A phenylalanine on a loop of the addiction module toxin RelE sat at the center of the site covered by this nanobody, ringed by side chains from all three CDRs. The structures and the effects on binding described here were computed rather than measured, and may be mistaken.

Target sequence: MAKKREFHEDEFEKIRLIPEAAEEYKKLDGSIKIEVDKKLAKLDKNPFLGFPLGNKANMDLTGFYKLYACGKSVRIVYRLLTPEKVEIIEVWGIGKRENMEAYKDVDDRKN

Starting nanobody: EVQLVESGGGLVQAGGSLRLSCVASGITISNRPMAWYRQPPGNERDWVATISKTTLYYADSVKGRFTVSRDNAKNTLYLQMNSLEPEDTATYYCWDYISKIWGQGTLVTVSS

The predicted pose of the binder on its target:
């Protein structure tokens, strides 16, 4: 069995995963983790890479952004702390794109 | 009230150039993170370029051809588009990261 890949937060300047997103990362297949790490590396160098979210189906995701990995099959949801300086990119969710559940999970985590 | 109003869109032939403007009111744009996005017909809105206090960022598809800039005296964000391709055809939108407000968009059509 292949060795389980770990997220190495110390390899990123700005990327931080909240505890819930770290757990979602751990559950990803190893090949998906590789693609997610590549996308997070791009985001670390360009914090503005994602698309801004807004109101969706009784959820207010204003201030959050989406970014896709694995050819758009995996969604990364993050926010920018201090968009004026962009010192921290806070990842709030990593999961499959095909449903609204990832957005609902992020919305629930705001409280 | 924050308002962003884009202009400068139109019909241009492939290889041509066009400059878009986004006039802001209700905010002062100097040192403020702002962006251009575009929505091709029948497709999702895609990120194009961002200007922050210290850094300019570009999508790979536009690097070397597009330049984002601002004129603080006119409170206006610009997108200079050179070497235009038919794939650049889209409605272009201005975005303010702080107020989280979109402009209304300006249509760019690039013909072969």
């Amino acid at each position: 069995m292949a060795k389980k890949r770990e997220f190495h937060e110390d390899e990123f300047e700005k990327i931080r995963l909240i505890p819930e997103a770290a757990e979602e990362y751990k559950k990803l297949d190893g090949s998906i983790k590789i693609e997610v790490d590549k996308k997070l590396a791009k985001l670390d160098k360009n914090p503005f890479l994602g698309f801004p979210l807004g109101n969706k189906a009784n959820m207010d995701l204003t201030g959050f952004y989406k970014l896709y990995a694995c050819g758009k099959s995996v969604r990364i949801v993050y926010r920018l702390l201090t968009p004026e300086k962009v010192e921290i990119i806070e990842v709030w969710g990593i999961g499959k794109r095909e449903n609204m559940e990832a957005y609902k999970d992020v919305d629930d985590r705001k409280n | 009230e924050v308002q962003l109003v884009e202009s400068g869109g139109g019909l241009v032939q492939a290889g041509g150039s066009l400059r878009l403007s986004c006039v802001a009111s209700g905010i002062t744009i100097s040192n403020r993170p702002m962006a251009w996005y575009r929505q091709p017909p029948g497709n999702e809105r895609d990120w194009v370029a961002t200007i922050s206090k210290t850094t300019l960022y570009y999508a790979d598809s536009v690097k070397g051809r597009f330049t984002v800039s601002r004129d603080n005296a006119k409170n206006t964000l610009y997108l200079q588009m050179n070497s235009l391709e038919p794939e650049d055809t889209a409605t272009y939108y201005c975005w303010d990261y702080i107020s989280k407000i979109w402009g209304q968009g300006t249509l760019v059509t690039v013909s072969s």

Numbering runs sequentially along each chain and follows no antibody scheme. The central residue, target Phe48, was surrounded by binder Pro33 from CDR1, Thr50, Ser52 and Tyr57 from CDR2, and Tyr97 from CDR3. Further along the target, a strand carrying Phe51 and Pro52 met binder Trp95 and the framework residues Tyr37, Arg45 and Trp102. CDR3 also reached other target loops, with Ile98 against target Pro83 and Glu84, and Lys100 against target Thr62 and Gly63. Each step was made on the best design so far and compared with it.

## Step 1: P33Y

The predicted verdict on P33Y was greatly reduced binding. Pro33 of CDR1 had nestled against target Phe48, Pro83 and Glu84, and the tyrosine variant could not be placed reliably on the target. A small, rigid ring probably fitted this junction of loops better than a bulky aromatic one. The mutation was dropped.

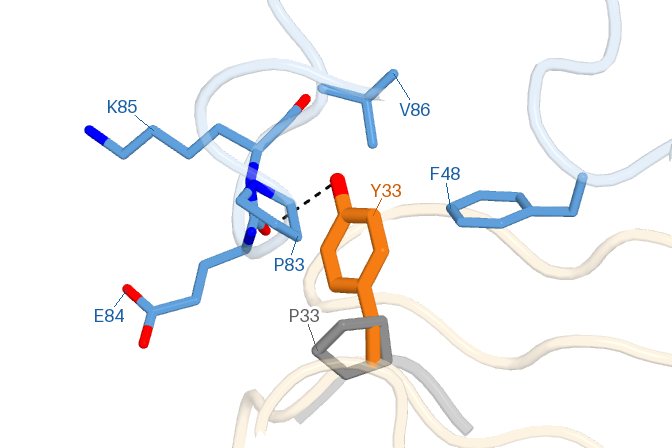
P33Y, with the old side chain in gray, the new one in orange, and target residues including Phe48, Pro83 and Glu84 in blue. Only one of the repeated predictions is pictured each time, with dashes for its possible hydrogen bonds; a bond that most other predictions lack is treated as absent in the text.

## Step 2: Y57N

Against the target, Y57N made for a much worse predicted binder and was discarded. Tyr57 of CDR2 had lain along target Asn46, Pro47 and Phe48. No dependable binding orientation emerged with asparagine, which plausibly lacked the broad, flat face needed to cover that loop.

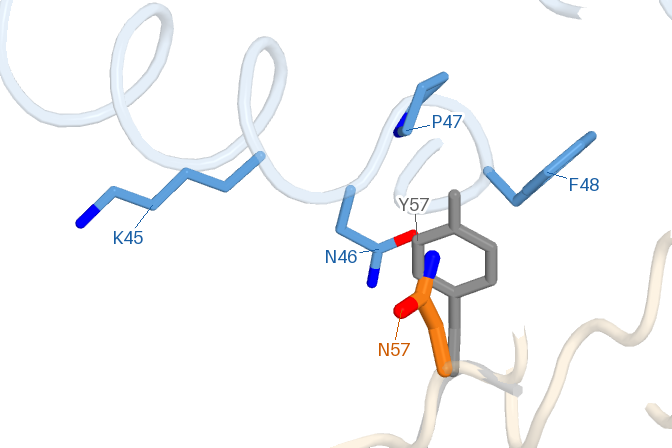
Y57N laid onto the earlier design's pose, beside target Asn46, Pro47 and Phe48.

## Step 3: Y97N and K100L

With Y97N and K100L in the binder, the computed verdict was that binding worsened. In CDR3, Tyr97 had bridged target Phe48 and Tyr65, while Lys100 had rested on target Thr62 and Gly63. The variant's placement was uncertain. Losing an aromatic ring between aromatic partners may have hurt, but the two mutations could not be judged separately, and neither was kept.

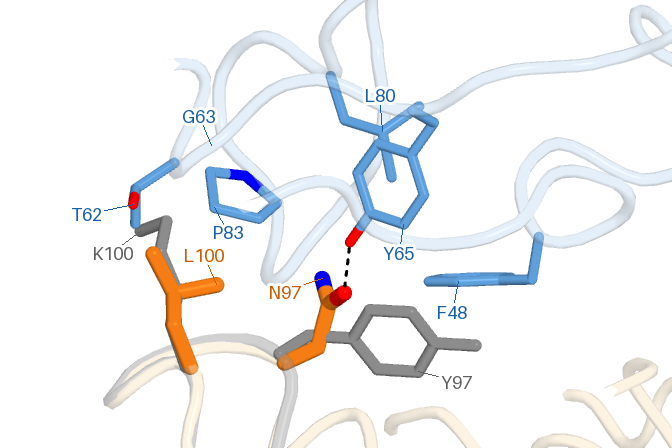
Y97N and K100L with target Phe48, Thr62, Gly63 and Tyr65.

## Step 4: T50L and Y97F

With T50L and Y97F, the binder was expected to bind far less tightly. Binder Thr50 and Tyr97 had both touched target Phe48, and Tyr97 had also met target Tyr65. Each mutation removed a hydroxyl, and leucine added bulk with a branch point farther from the backbone. The modelled complex was too uncertain to show which change mattered, and the starting design stood.

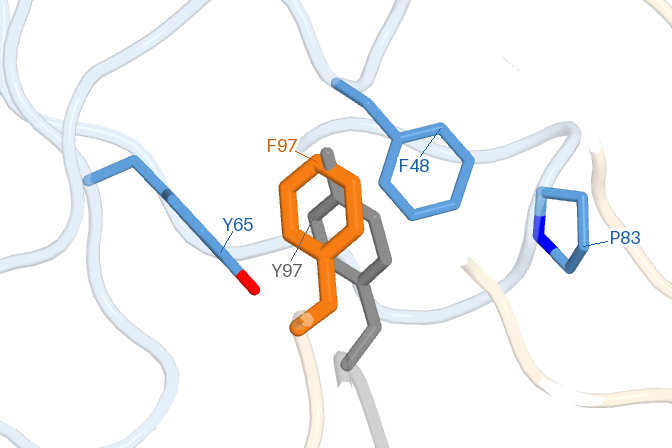
The Y97F mutation of this pair, near target Phe48, Tyr65 and Pro83.

## Step 5: S52T and Y97F

The verdict on S52T with Y97F was reduced predicted binding, so both were set aside. Ser52 of CDR2 had bordered target Phe48, where threonine's extra methyl group might have crowded the ring, though no trustworthy structure was obtained. Y97F had now appeared in two unfavorable pairs. That cast suspicion on the loss of the binder's Tyr97 hydroxyl without isolating it.

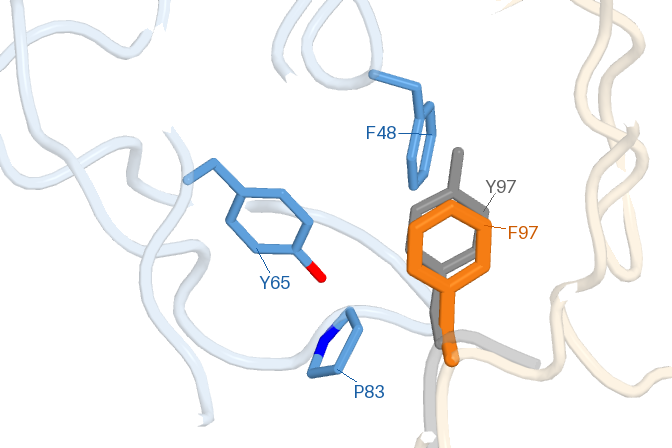
Y97F, from the pair with S52T, beside target Phe48, Tyr65 and Pro83.

## Step 6: Y97L

Y97L made for a far worse binder in the prediction and was not retained. Binder Tyr97 had contacted both Phe48 and Tyr65 of the target, whereas the leucine variant found no convincing fit. Leucine is hydrophobic but neither flat nor as long, which suggested that this position needed shape and reach as well as a nonpolar surface.

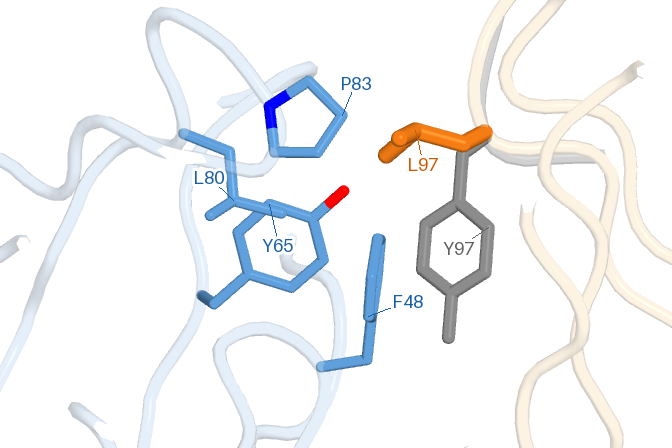
Y97L among target Phe48, Tyr65, Leu80 and Pro83.

## Step 7: Y57I and K100Y

For Y57I and K100Y together, modelled binding worsened. Isoleucine replaced the CDR2 ring that had covered target Asn46, Pro47 and Phe48, and tyrosine replaced the flexible CDR3 lysine beside target Thr62 and Gly63. The new contacts could not be established, and either mutation might have been responsible. The starting sequence remained the best design so far.

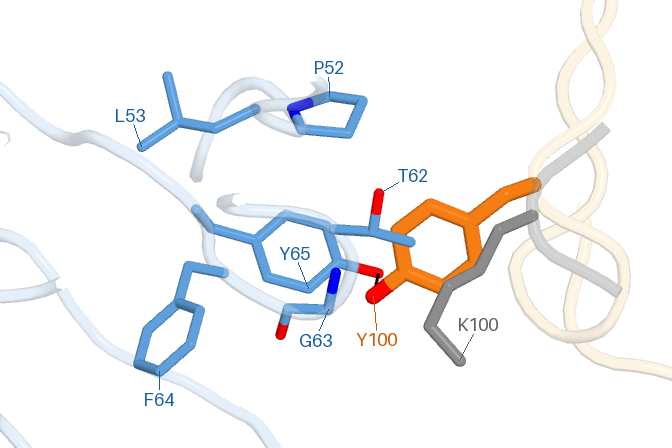
K100Y near target Leu53, Thr62, Gly63 and Tyr65.

## Step 8: K100Q

With K100Q, the binder was expected to bind more tightly. Lys100 of CDR3 had simply leaned on target Thr62 and Gly63. Glutamine kept the Thr62 contact and formed hydrogen bonds to the backbone of target Gly63 and to target Tyr65. Its amide can both donate and accept such bonds, and a neutral polar group probably suited this spot better than a charged amine, which is costly to pull out of water. K100Q was carried forward.

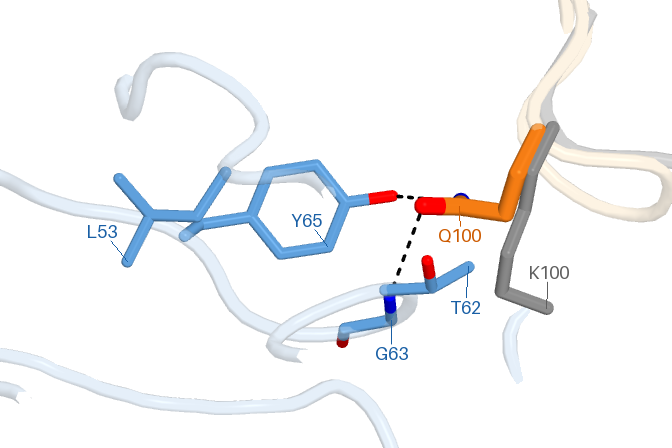
K100Q with target Leu53, Thr62, Gly63 and Tyr65.

## Step 9: R32H

The computed verdict on R32H was improved binding. Neither arginine nor histidine at this CDR1 position made lasting contact with the target, so the contacts did not explain the gain. An indirect effect on the loop that holds binder Pro33 was one possibility. R32H joined K100Q in the best design so far.

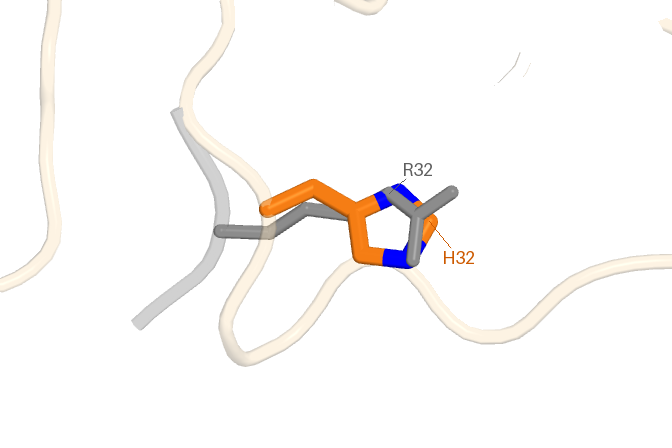
R32H, with no target residue close enough to be drawn.

## Step 10: P33D and Y57N

Against the target, P33D with Y57N made for a much poorer predicted binder. Binder Pro33 and Tyr57 had both helped enclose target Phe48, and without them the nanobody docked differently. Asp33 lay against target Arg16 and Ile88, forming a salt bridge with the arginine, while Asn57 met target Leu81. The new charge pair apparently could not make up for the original packing, and both mutations were dropped.

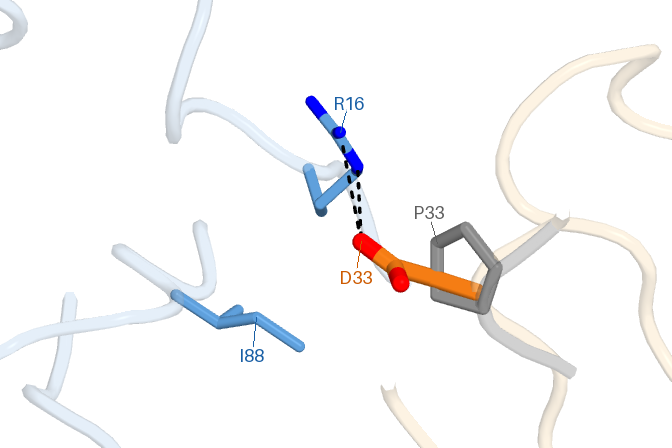
P33D with the old binder laid onto the new pose, beside target Arg16 and Ile88.

## Step 11: Q100P

With Q100P in the binder, the verdict was that predicted binding worsened. Proline still touched target Thr62 but lost glutamine's hydrogen bonds to target Gly63 and Tyr65. It has no polar side chain and also restricts the backbone, so the cost may have come from the shape of CDR3 as well as from its chemistry. Gln100 stayed.

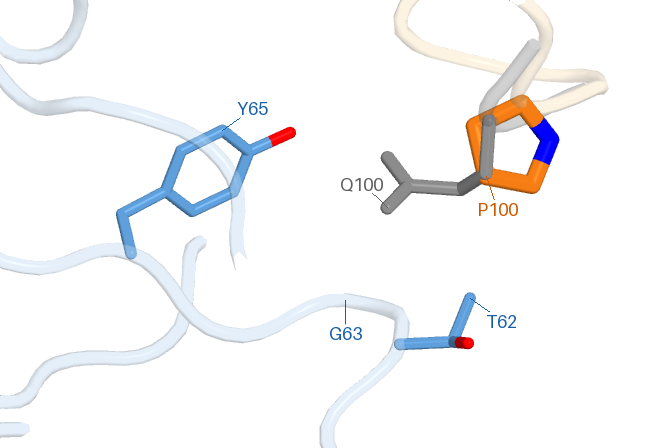
Q100P next to target Thr62, Gly63 and Tyr65.

## Step 12: Y57R

With Y57R, the binder was expected to hold the target far less tightly. The binder's tyrosine had spread over target Asn46, Pro47 and Phe48, and the arginine variant had no well-defined position. Arginine is large, but its flexible, charged side chain was probably a poor substitute for a ring on this uncharged stretch. The mutation was rejected.

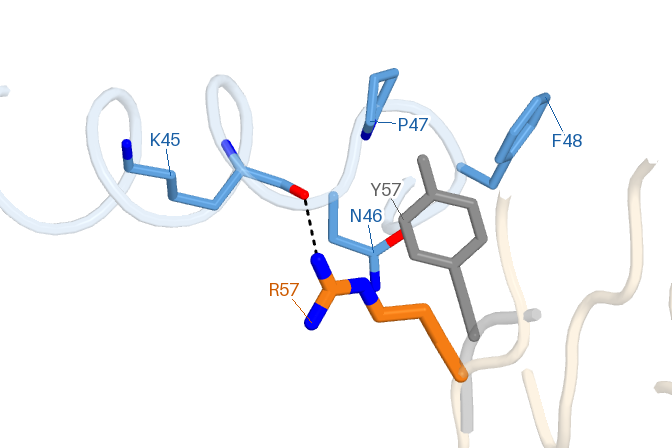
Y57R alongside target Lys45, Asn46, Pro47 and Phe48.

## Step 13: Y57S

The modelled verdict on Y57S was sharply reduced binding. Serine only grazed target Asn46 and no longer reached Pro47 or Phe48. Nearby in CDR2, binder Thr55 came into contact with target Phe48, but this seemed a poor replacement for the surface that tyrosine had supplied. Tyr57 was retained.

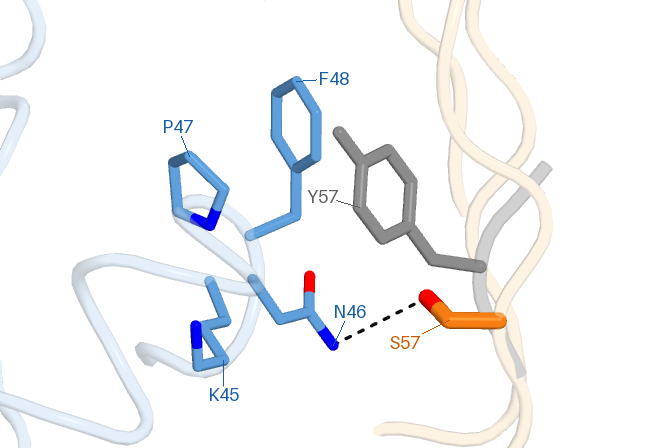
Y57S facing target Asn46, Pro47 and Phe48.

## Step 14: Y97L and I98H

Y97L with I98H made for a far worse predicted binder. In CDR3, Leu97 kept target Phe48 but traded Tyr65 for Pro83, and His98 lost the hold that isoleucine had on target Pro83 and Glu84. The changes spread: binder Ser52 left target Phe48, binder Gln100 lost its hydrogen bond to target Tyr65, and framework Trp47 picked up target Asn46 and Phe48. Y97L had already been very costly alone, so the part played by I98H remained unclear. Neither was kept.

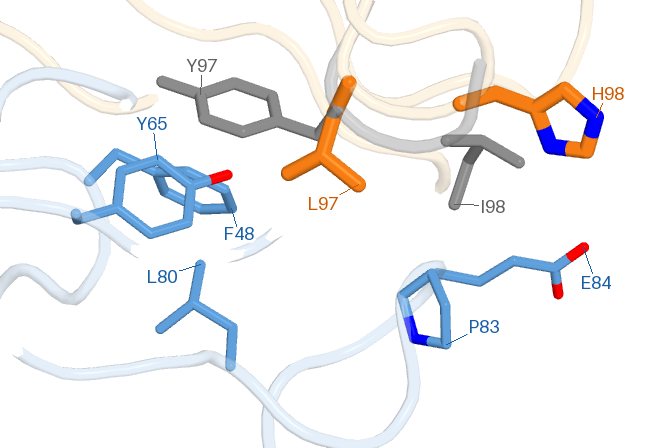
Y97L and I98H with target Phe48, Tyr65, Pro83 and Glu84.

## Step 15: Y57W

For Y57W, the computed verdict was that binding worsened. Tryptophan preserved the contacts with target Asn46, Pro47 and Phe48 and added a hydrogen bond to the backbone of target Lys45, but binder Ser52 lost touch with Phe48. The penalty was milder than for asparagine, arginine or serine. This suggested that an aromatic face helped, while the larger ring disturbed neighboring packing. The mutation was not adopted.

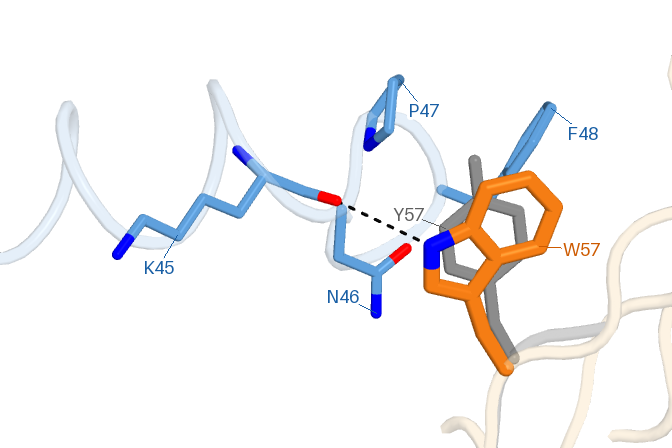
Y57W against target Lys45, Asn46, Pro47 and Phe48.

## Step 16: T50D

With T50D, the binder was expected to bind much less tightly. Thr50 of CDR2 had sat against target Phe48, and the aspartate variant gave no reliable complex. Burying a negative charge against a nonpolar ring is generally unfavorable and was a likely cause. The best design so far was unchanged.

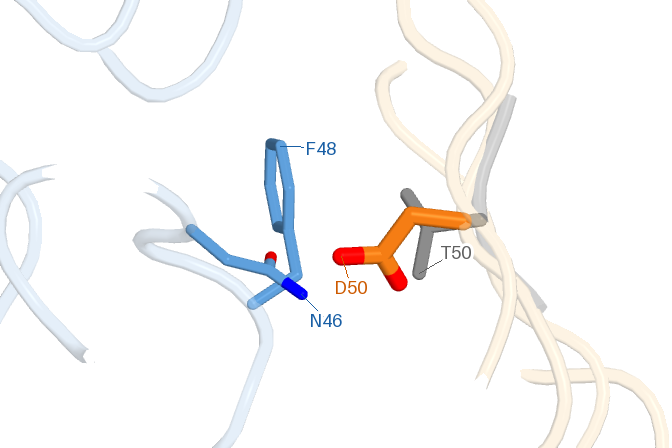
T50D laid onto the earlier design's pose, near target Asn46 and Phe48.

## Step 17: Y57G

The verdict on Y57G was a large fall in predicted binding, and it was discarded. Without a side chain, this CDR2 position lost its contacts with target Asn46, Pro47 and Phe48. Binder Thr55 again met Phe48, as it had in the serine variant, and again appeared unable to stand in for the ring.

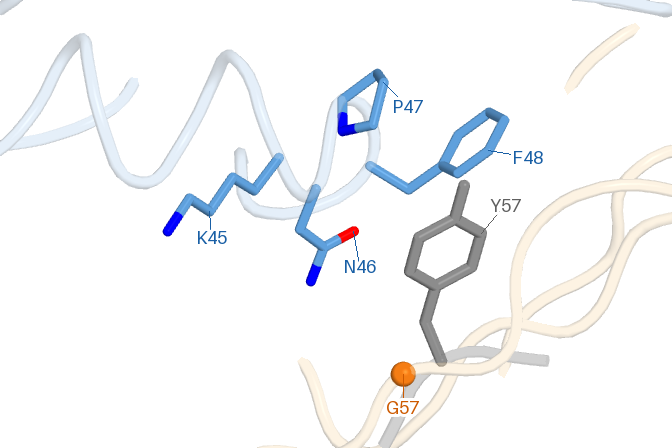
Y57G opposite target Asn46, Pro47 and Phe48.

## Step 18: T50I and K53G

Against the target, T50I with K53G made for a better predicted binder. In CDR2, Ile50 kept threonine's contact with target Phe48. Lys53 had only brushed target Glu84, and glycine made no persistent contact, while binder Tyr57 slipped off target Pro47. Isoleucine branches next to the backbone as threonine does but is wholly nonpolar, which may have suited Phe48. Glycine might instead have helped by relaxing the loop, so neither could take the credit alone. Both were carried forward.

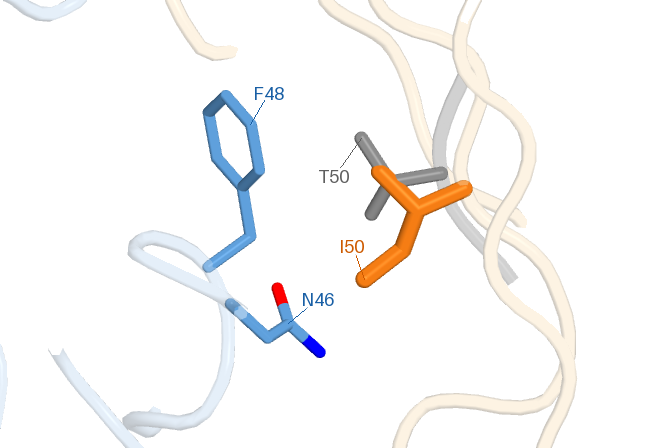
T50I beside target Asn46 and Phe48.

## Step 19: Q100H

With Q100H in the binder, predicted binding held about steady. Histidine touched target Thr62 but lacked glutamine's hydrogen bonds to target Gly63 and Tyr65. Those bonds therefore seemed dispensable, and the earlier gain may have owed more to replacing lysine with a largely neutral polar residue. With no clear advantage to histidine, Gln100 was kept.

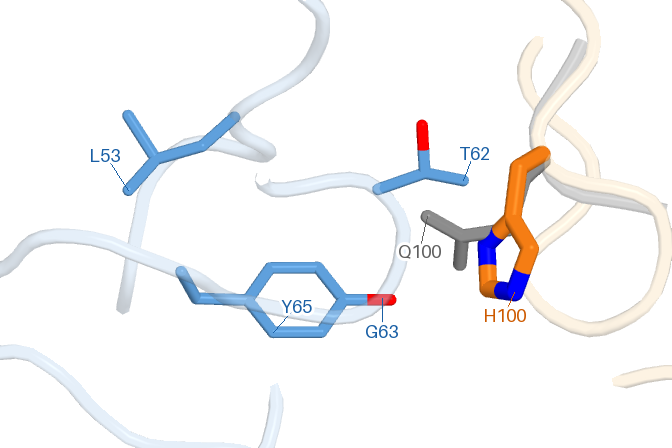
Q100H with target Leu53, Thr62, Gly63 and Tyr65.

## The final design

The best design overall carried R32H, T50I, K53G and K100Q. It was predicted to bind far better than the starting nanobody, and its interface was modelled with confidence.

Final sequence: EVQLVESGGGLVQAGGSLRLSCVASGITISNHPMAWYRQPPGNERDWVAIISGTTLYYADSVKGRFTVSRDNAKNTLYLQMNSLEPEDTATYYCWDYISQIWGQGTLVTVSS

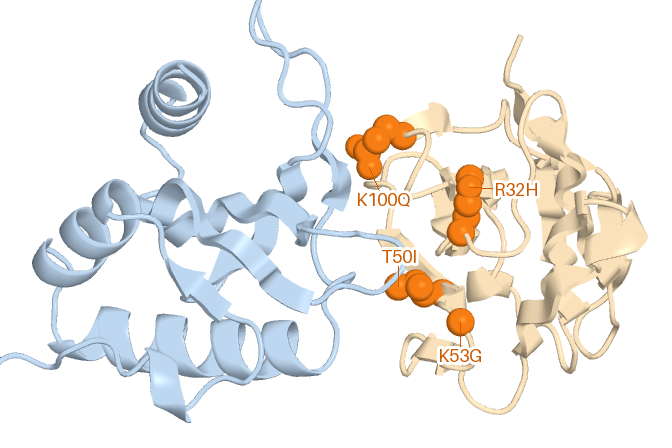
The whole final complex, with the target in pale blue, the binder in pale orange and the side chains that differ from the start as orange spheres.

## What the target wanted

The predictions favored a closely fitted enclosure around target Phe48, built from a compact proline at binder position 33, tyrosines at 57 and 97, serine at 52 and isoleucine at 50. Support was strongest for Tyr57, where even tryptophan fell short. Ser52 was changed only in a pair, and the gain with Ile50 came together with Gly53.

Beside target Thr62, Gly63 and Tyr65, the predictions preferred glutamine or histidine at binder position 100 to lysine or proline. They also favored His32, for reasons the contacts did not reveal. Binder Tyr37, Arg45, Trp95 and Trp102 still covered the target strand at Phe51 and Pro52, and binder Glu44 ended in a salt bridge with target Lys72, but none of these was varied. Binder Ile98 stayed against target Pro83 and Glu84 and was never tested alone.

The changes to avoid, by these predictions, were a bulky ring at binder position 33, a negative charge at 50, small or charged side chains at 57, and loss of the aromatic ring at 97. A new hydrogen bond or salt bridge did not rescue predicted binding when the packing around target Phe48 was disturbed.